# Side-chain replacements at a nanobody–thioesterase interface

The site on this thioesterase domain-containing protein from Vanrija poses a mixed chemical problem. Helices carrying both charged and aromatic side chains adjoin loops that offer proline and methionine surfaces and exposed backbone. A binder must cover the nonpolar patches while satisfying the polar groups between them.

Target sequence: MSQQATTADNEFLQRSIGTRGFGSNANITNKLIFVSHDPVPELNAKGGRTVPTPWKAVFAGKVTSDWCNPFGTMHGGCAAWLTDELTCSAVEFLSTPDWWGMPTPGGVSLNIDTTYYYAVPNGANLRIVVTIDRISGTLANVQAEFTDADSGLVYVIGKHIIAWRAAKKKSAKL

Starting nanobody: DVQLVESGGGLVQPGGSLRLSCAASESLSRYFYMAWYRQGPGEQRELVAVINLYGETSYADSVKGRFTISRDNAKNMVYLLMSNLRPEDTAVYYCNRGGQEPWGQGTQVTVSS

Folding the sequences together gives this model.
């Protein structure tokens, strides 16, 4: 059962995207809305979360000229960047300090794969569904599906393989 | 860029307590992770305590049971309550958003008998 995203969830989204330097000057962050997500599971006995997969988060935004290539459709690099940022944000959103969190919240990329089926027109109302298909202690397979919110047309599918090093706790054990 | 200003350090005897404060220049609800790090003389900076937006925490083993991290998003403050201080806790303490630039100046804690 999905939950409506809160104001705090949207503040998290804006900081997560807008503070990474690359892409912040494209004015993308102010035009995305965190719409909804599946329930965040409670902590398990090991201080992490047992995430039922598939796990989904939904974002929305209207394409503007700032996102477009010179031909007036959404730049392919913008879609790839959104794939990267939104999939990492979804995983960070589920993290605890000990699982998928510190020291590299949102992990590091092993692969970003973006497939373009149709050009996204300037002015399109996008629905972007992020799906965590699999997540373990060291690996996540996450995808982002960009659809036209009005017609349901699938524009882009992005896939991201995210990795973490096996956790080494800081320990008093010498 | 966010500015983080640490305060509350000082000279304290072993067994004493201090509360460190960190003031953020913008809303803390934007930061999923906030953390305290410390750096002793000649040492690398090490993670001491971390807290996420949900209030979930983790601590270095060397400080578990003695230190408590908290965040007050309404006041844009992060705190580190340090109890039963030891000479080994002597360091510059830094508040940070999970290891990311920028770093503040830090606040010196000196525990000496």
């Amino acid at each position: 059962m999905s939950q409506q995203a809160t104001t705090a969830d949207n503040e998290f989204l804006q900081r997560s995207i807008g503070t990474r330097g690359f892409g912040s000057n494209a004015n993308i962050t102010n035009k995305l809305i965190f719409v909804s997500h599946d329930p965040v599971p409670e902590l398990n006995a090991k201080g992490g979360r047992t995430v039922p997969t598939p796990w989904k988060a939904v974002f929305a935004g209207k394409v503007t000229s700032d996102w477009c290539n010179p031909f007036g459709t959404m730049h392919g690099g913008c879609a790839a960047w959104l794939t990267d940022e939104l999939t990492c944000s979804a995983v960070e959103f589920l993290s605890t300090p000990d699982w998928w969190g510190m020291p590299t919240p949102g992990g590091v990329s092993l692969n970003i794969d973006t497939t373009y089926y149709y050009a996204v027109p300037n002015g399109a109302n996008l629905r972007i569904v992020v799906t965590i298909d699999r997540i373990s202690g060291t690996l996540a397979n996450v995808q982002a599906e960009f659809t036209d919110a009005d017609s349901g047309l699938v524009y882009v599918i992005g896939k991201h393989i995210i990795a973490w090093r096996a956790a080494k706790k800081k320990s008093a054990k010498l | 860029d966010v500015q983080l200003v640490e305060s509350g350090g000082g000279l304290v005897q072993p067994g004493g307590s201090l509360r460190l404060s960190c003031a953020a220049s913008e809303s803390l609800s934007r930061y999923f992770y906030m953390a305290w790090y410390r750096q002793g003389p000649g040492e690398q900076r090490e993670l001491v305590a971390v807290i996420n937006l949900y209030g979930e925490t983790s601590y270095a083993d060397s400080v578990k049971g003695r230190f408590t991290i908290s965040r007050d998003n309404a006041k844009n403050m992060v705190y580190l309550l340090m109890s039963n201080l030891r000479p080994e806790d002597t360091a510059v303490y830094y508040c940070n958003r999970g290891g990311q630039e920028p770093w503040g100046q830090g606040t010196q804690v000196t525990v000496s008998s």

Residues are numbered sequentially along each chain, without an antibody numbering scheme. All structures and outcomes came from computational prediction, and binding was never measured. Each design was made from, and compared with, the current lead, initially the starting nanobody.

## 1. Binder positions 30, 31 and 98

Replacing Arg30 with Tyr, Tyr31 with Asp and Gly98 with Ala was predicted to be harmful. In CDR1, position 30 lost its packing on target Glu11 and position 31 its hydrogen bond to target Arg15, which both now only grazed. Ala98, in CDR3, gained contact with target Met102 and Pro105, apparently without compensating.

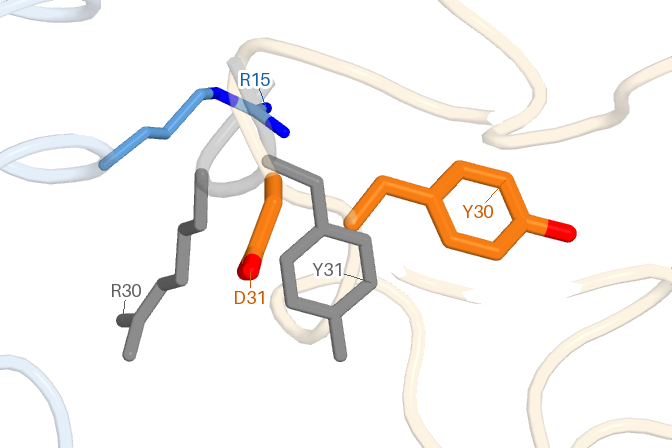
Arg30 to Tyr and Tyr31 to Asp near target Arg15, with the old binder overlaid on the new pose (old side chains gray, new orange, target blue). Each close-up shows one of several predicted models, with close polar atoms joined by dashes; a bond that most other predictions lack is treated as absent in the text.

## 2. Binder positions 30, 54 and 55

With Arg30 to Ser, Tyr54 to Arg and Gly55 to Asn, computed binding went up, making this the current lead. Ser30 hydrogen-bonded to target Arg15, and removing a positive charge there may have eased repulsion. In CDR2, Arg54 preserved tyrosine's contacts with target Val40 and the Phe93 backbone, despite approaching the like charge of target Arg49. Asn55 made no lasting contact.

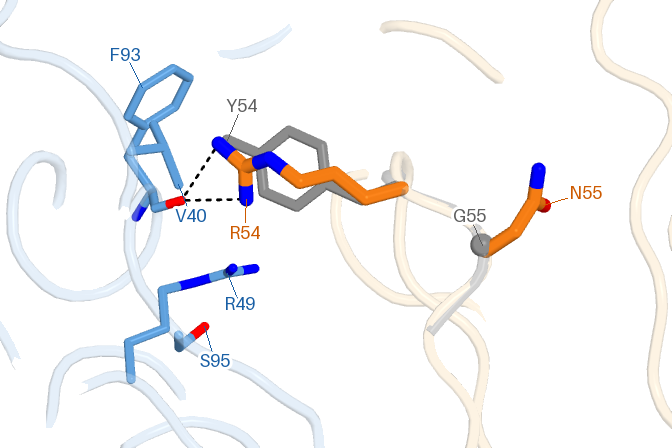
Tyr54 to Arg and Gly55 to Asn, with target Val40, Arg49 and Phe93.

## 3. Binder positions 32 and 50

Phe32 to Tyr with Val50 to Leu gave a large predicted loss. Phe32, in CDR1, had rested against target Phe12, Glu92 and Phe93. Tyrosine kept only the first of these contacts and hydrogen-bonded to the target backbone at Phe93 and Ser95, perhaps a poor exchange for nonpolar packing. Leu50 retained valine's contacts, but neighbouring binder Tyr33 lost target Pro105.

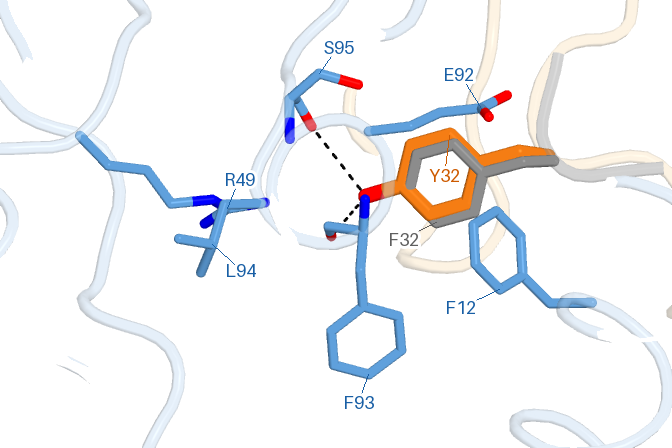
Phe32 to Tyr among target Phe12, Glu92, Phe93 and Ser95.

## 4. Binder positions 28 and 53

Leu28 to Ile and Leu53 to Ile were together expected to help, and both were carried forward. Neither position touched the target steadily before or after, and binder Tyr33 lost a hydrogen bond to the target's Ser95 backbone. The contacts did not explain the gain.

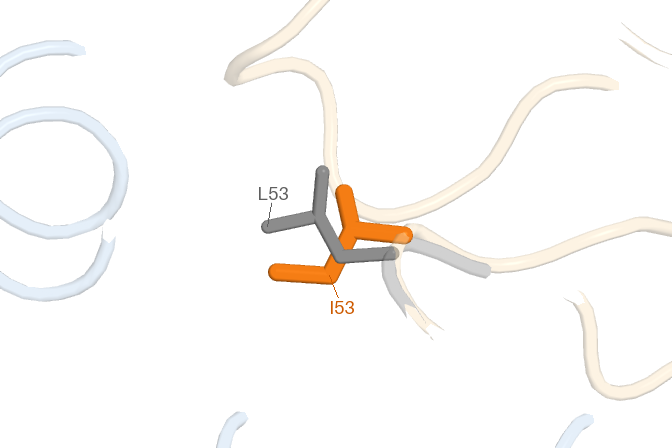
Leu53 to Ile, with no target residue near enough to draw.

## 5. Binder positions 30 and 54

After Ser30 to Ile and Arg54 to Val, the modelled interface deteriorated sharply, and the nanobody could not be placed reliably. The old side chains had hydrogen-bonded to target Arg15 and the Phe93 backbone, respectively. Neither aliphatic replacement could do so, which may have contributed.

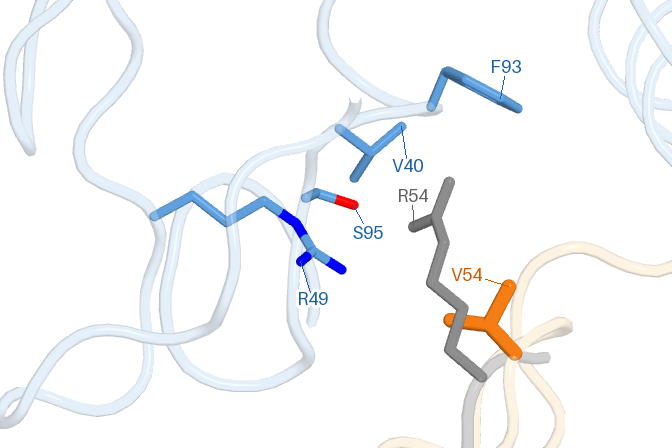
Arg54 to Val, with target Val40, Arg49 and Phe93.

## 6. Binder positions 26, 52 and 57

Glu26 to Asp, Asn52 to His and Thr57 to Ile were expected to hurt considerably, leaving the binding geometry uncertain. Glu26 had formed a salt bridge with target Arg15, and Asn52 a hydrogen bond to the target's Ser95 backbone, whereas Thr57 only brushed target Pro97. A shorter acid or a bulkier ring could have disturbed either polar contact.

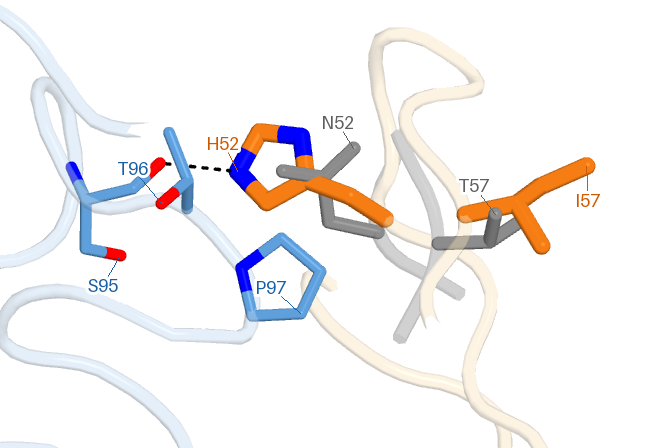
Asn52 to His and Thr57 to Ile beside target Ser95, Thr96 and Pro97.

## 7. Binder positions 30 and 50

Computed binding went down with Ser30 to Lys and Val50 to Ile. Lysine still lay against target Arg15 but lost serine's hydrogen bond and its contact with target Glu11, while restoring a potentially repulsive charge. Ile50 covered target Pro97 and Met102 as valine had.

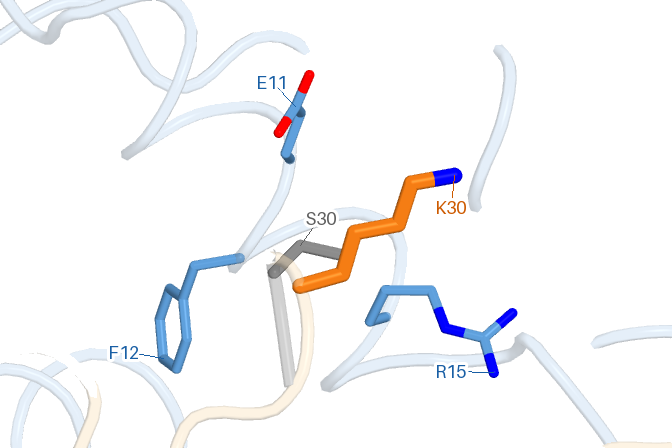
Ser30 to Lys near target Glu11, Phe12 and Arg15.

## 8. Binder positions 32 and 52

Combining Phe32 to Tyr with Asn52 to Tyr was predicted to be very harmful. No trustworthy arrangement emerged, so new contacts could not be assigned. The replacements plausibly disrupted phenylalanine's fit against target Phe12 and Phe93, asparagine's bond to the target's Ser95 backbone, or both.

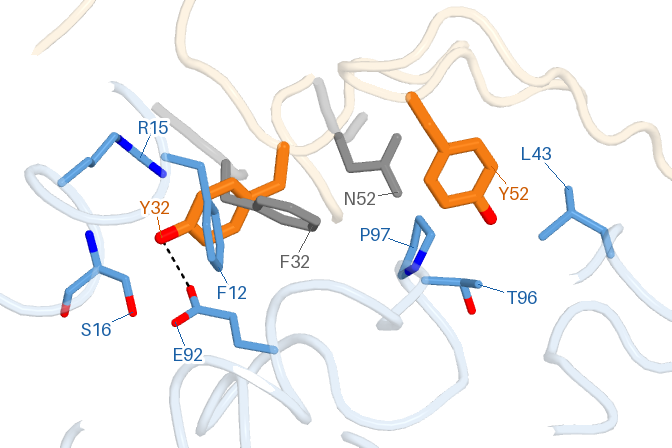
Phe32 to Tyr and Asn52 to Tyr, with target Phe12, Glu92, Thr96 and Pro97.

## 9. Binder positions 33 and 102

Tyr33 to Phe with Pro102 to Thr produced a predicted loss. The ring still covered target Thr96, Pro97, Gly101 and Met102, but lost target Pro105 and, lacking a hydroxyl, its hydrogen bonds to target Ser95 and Thr96. Binder position 102 gave up only a glancing contact with target Arg20, making the hydroxyl the likelier cause.

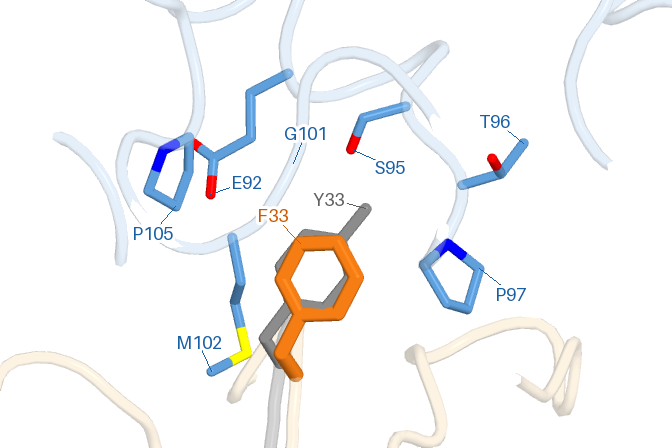
Tyr33 to Phe against target Ser95, Thr96, Pro97 and Met102.

## 10. Binder positions 32, 33 and 101

Computed binding fell steeply with Phe32 to Trp, Tyr33 to Asn and Glu101 to Tyr. Tryptophan traded packing on target Glu92 for a hydrogen bond to target Ser95. The small Asn33 reached only target Gly101 and Met102, abandoning most of tyrosine's footprint. Binder position 101 also lost its backbone hydrogen bond to target Arg20.

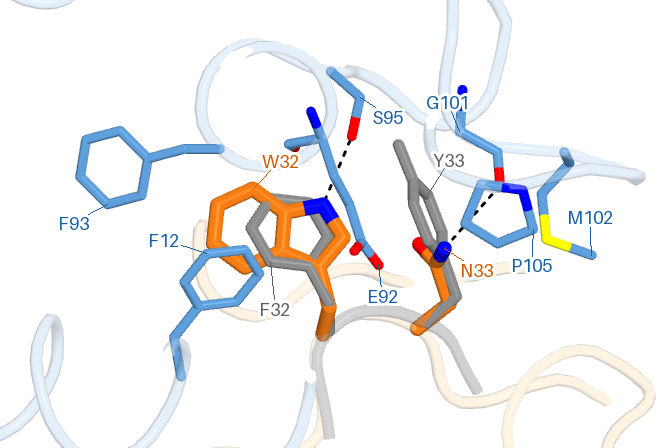
Tyr33 to Asn and Phe32 to Trp, with target Phe12, Phe93, Ser95 and Met102.

## 11. Binder positions 33, 57 and 98

Tyr33 to Leu, Thr57 to Tyr and Gly98 to Leu caused a large predicted loss. The nanobody shifted, both leucines settled on target Pro103, and all of Tyr33's former contacts disappeared. Tyr57 remained marginal, while binder Arg97 approached the like charge of target Arg15. Hydrophobicity alone seemed a poor substitute for tyrosine.

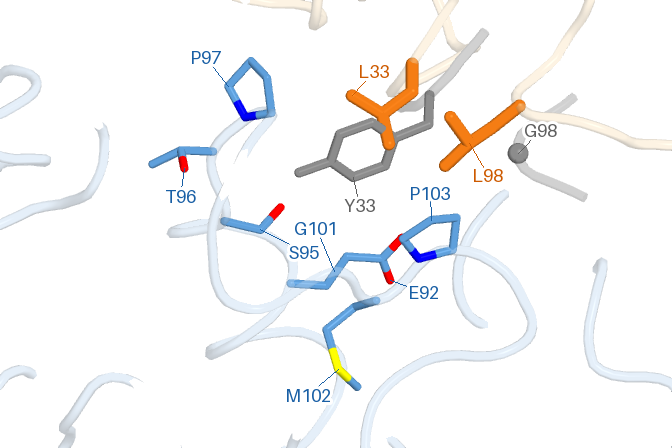
Tyr33 to Leu and Gly98 to Leu, with target Pro97, Met102 and Pro103.

## 12. Binder positions 30 and 31

The modelled interface improved with Ser30 to Trp and Tyr31 to Ile, and this design became the current lead. Tryptophan gave up serine's hydrogen bond but kept the packing on target Glu11 and Arg15, possibly benefiting from a broad, uncharged ring beside arginine. Tyr31 had by then been only skimming Arg15, and isoleucine made no stable contact.

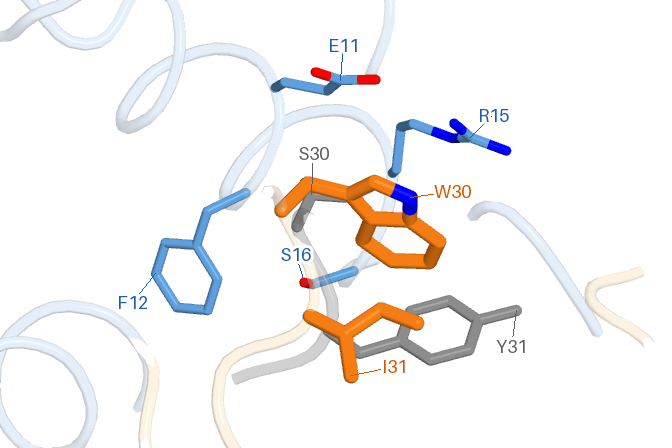
Ser30 to Trp and Tyr31 to Ile near target Glu11 and Arg15.

## 13. Binder positions 52 and 59

Asn52 to Phe with Tyr59 to Pro was expected to hurt badly. Phenylalanine exchanged the hydrogen bond to the target's Ser95 backbone for packing on target Leu43, Thr96 and Pro97. The nanobody moved: its Arg54 gained a salt bridge to target Asp9, but its Asp1 lost one to target Arg20, and its Tyr33 lost target Ser95. Proline, though outside the interface, may have strained the binder's backbone.

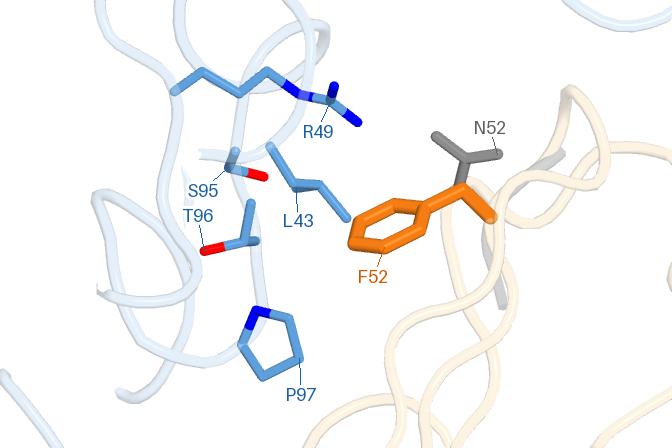
Asn52 to Phe near target Leu43, Ser95, Thr96 and Pro97, with the old binder overlaid on the new pose.

## 14. Binder positions 32 and 58

The modelled interface deteriorated markedly with Phe32 to His and Ser58 to Asp. Histidine kept phenylalanine's partners, though with a smaller, more polar ring. Ser58 had hydrogen-bonded to target Asp98, and its replacement set two carboxylates side by side, a plausible source of repulsion.

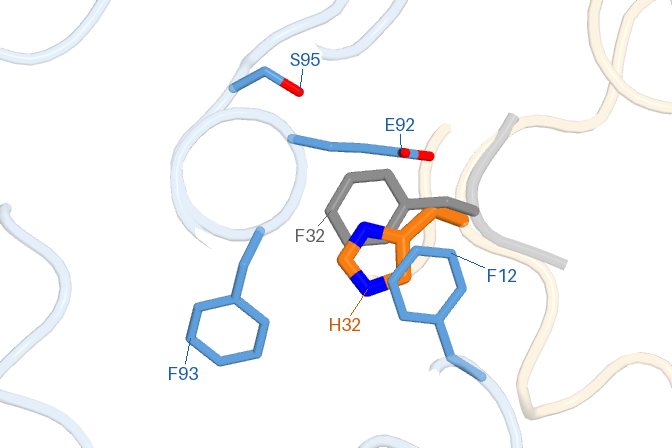
Phe32 to His among target Phe12, Glu92 and Phe93.

## 15. Binder positions 30 and 54

Trp30 to Arg with Arg54 to His brought a large predicted loss. Arg30 held neither of tryptophan's contacts with target Glu11 and Arg15. His54 kept the hydrogen bond to the target's Phe93 backbone and removed the like charge beside target Arg49, but lost target Val40.

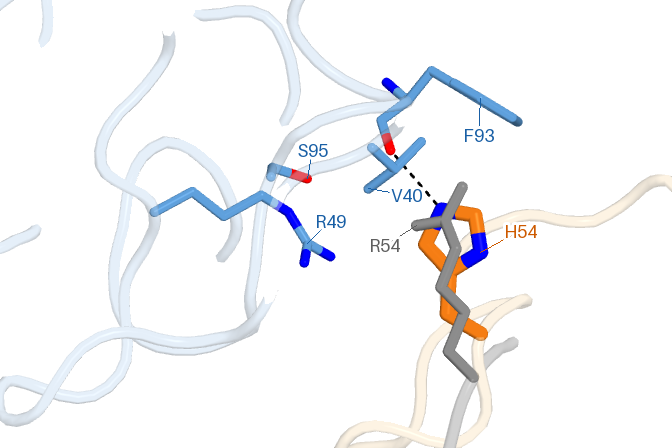
Arg54 to His, with target Val40, Arg49 and Phe93.

## What the predictions favor

Design 12 was the best overall, with a confidently modelled interface and much better predicted binding than the start. It carried Leu28 to Ile, Arg30 to Trp, Tyr31 to Ile, Leu53 to Ile, Tyr54 to Arg and Gly55 to Asn.

Final nanobody: DVQLVESGGGLVQPGGSLRLSCAASESISWIFYMAWYRQGPGEQRELVAVINIRNETSYADSVKGRFTISRDNAKNMVYLLMSNLRPEDTAVYYCNRGGQEPWGQGTQVTVSS

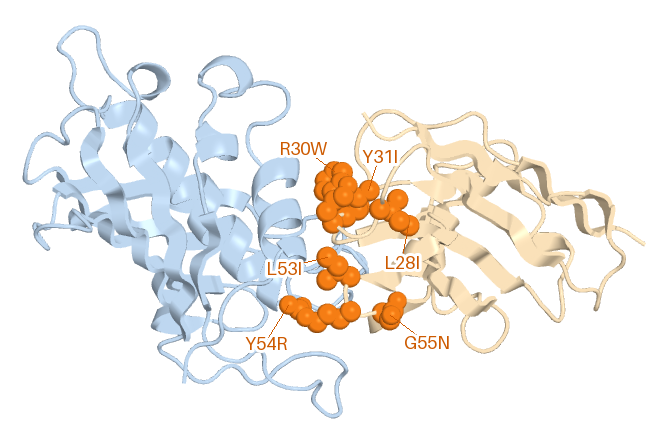
The final complex, with the target pale blue, the binder pale orange and the replaced side chains as orange spheres.

Because replacements always came in groups, individual preferences remain inferences. The predictions favor a core of binder Phe32 against target Phe12 and Phe93, Tyr33 both covering and hydrogen-bonding to the target loop from Ser95 to Pro105, and a compact Asn52 bonding to that loop's backbone. Every design altering one of these three fared worse.

Around this core, they favor tryptophan at binder position 30, valine at 50, a long hydrogen-bond donor such as arginine at 54, and serine at 58. Binder Asp1, Glu26 and Glu56 supply acids for target Arg20, Arg15 and Arg49, respectively. The changes to avoid are a positive charge at binder position 30, an acid facing target Asp98, more polar or larger rings at 32, bulky rings at 52, and loss of the ring or hydroxyl at 33.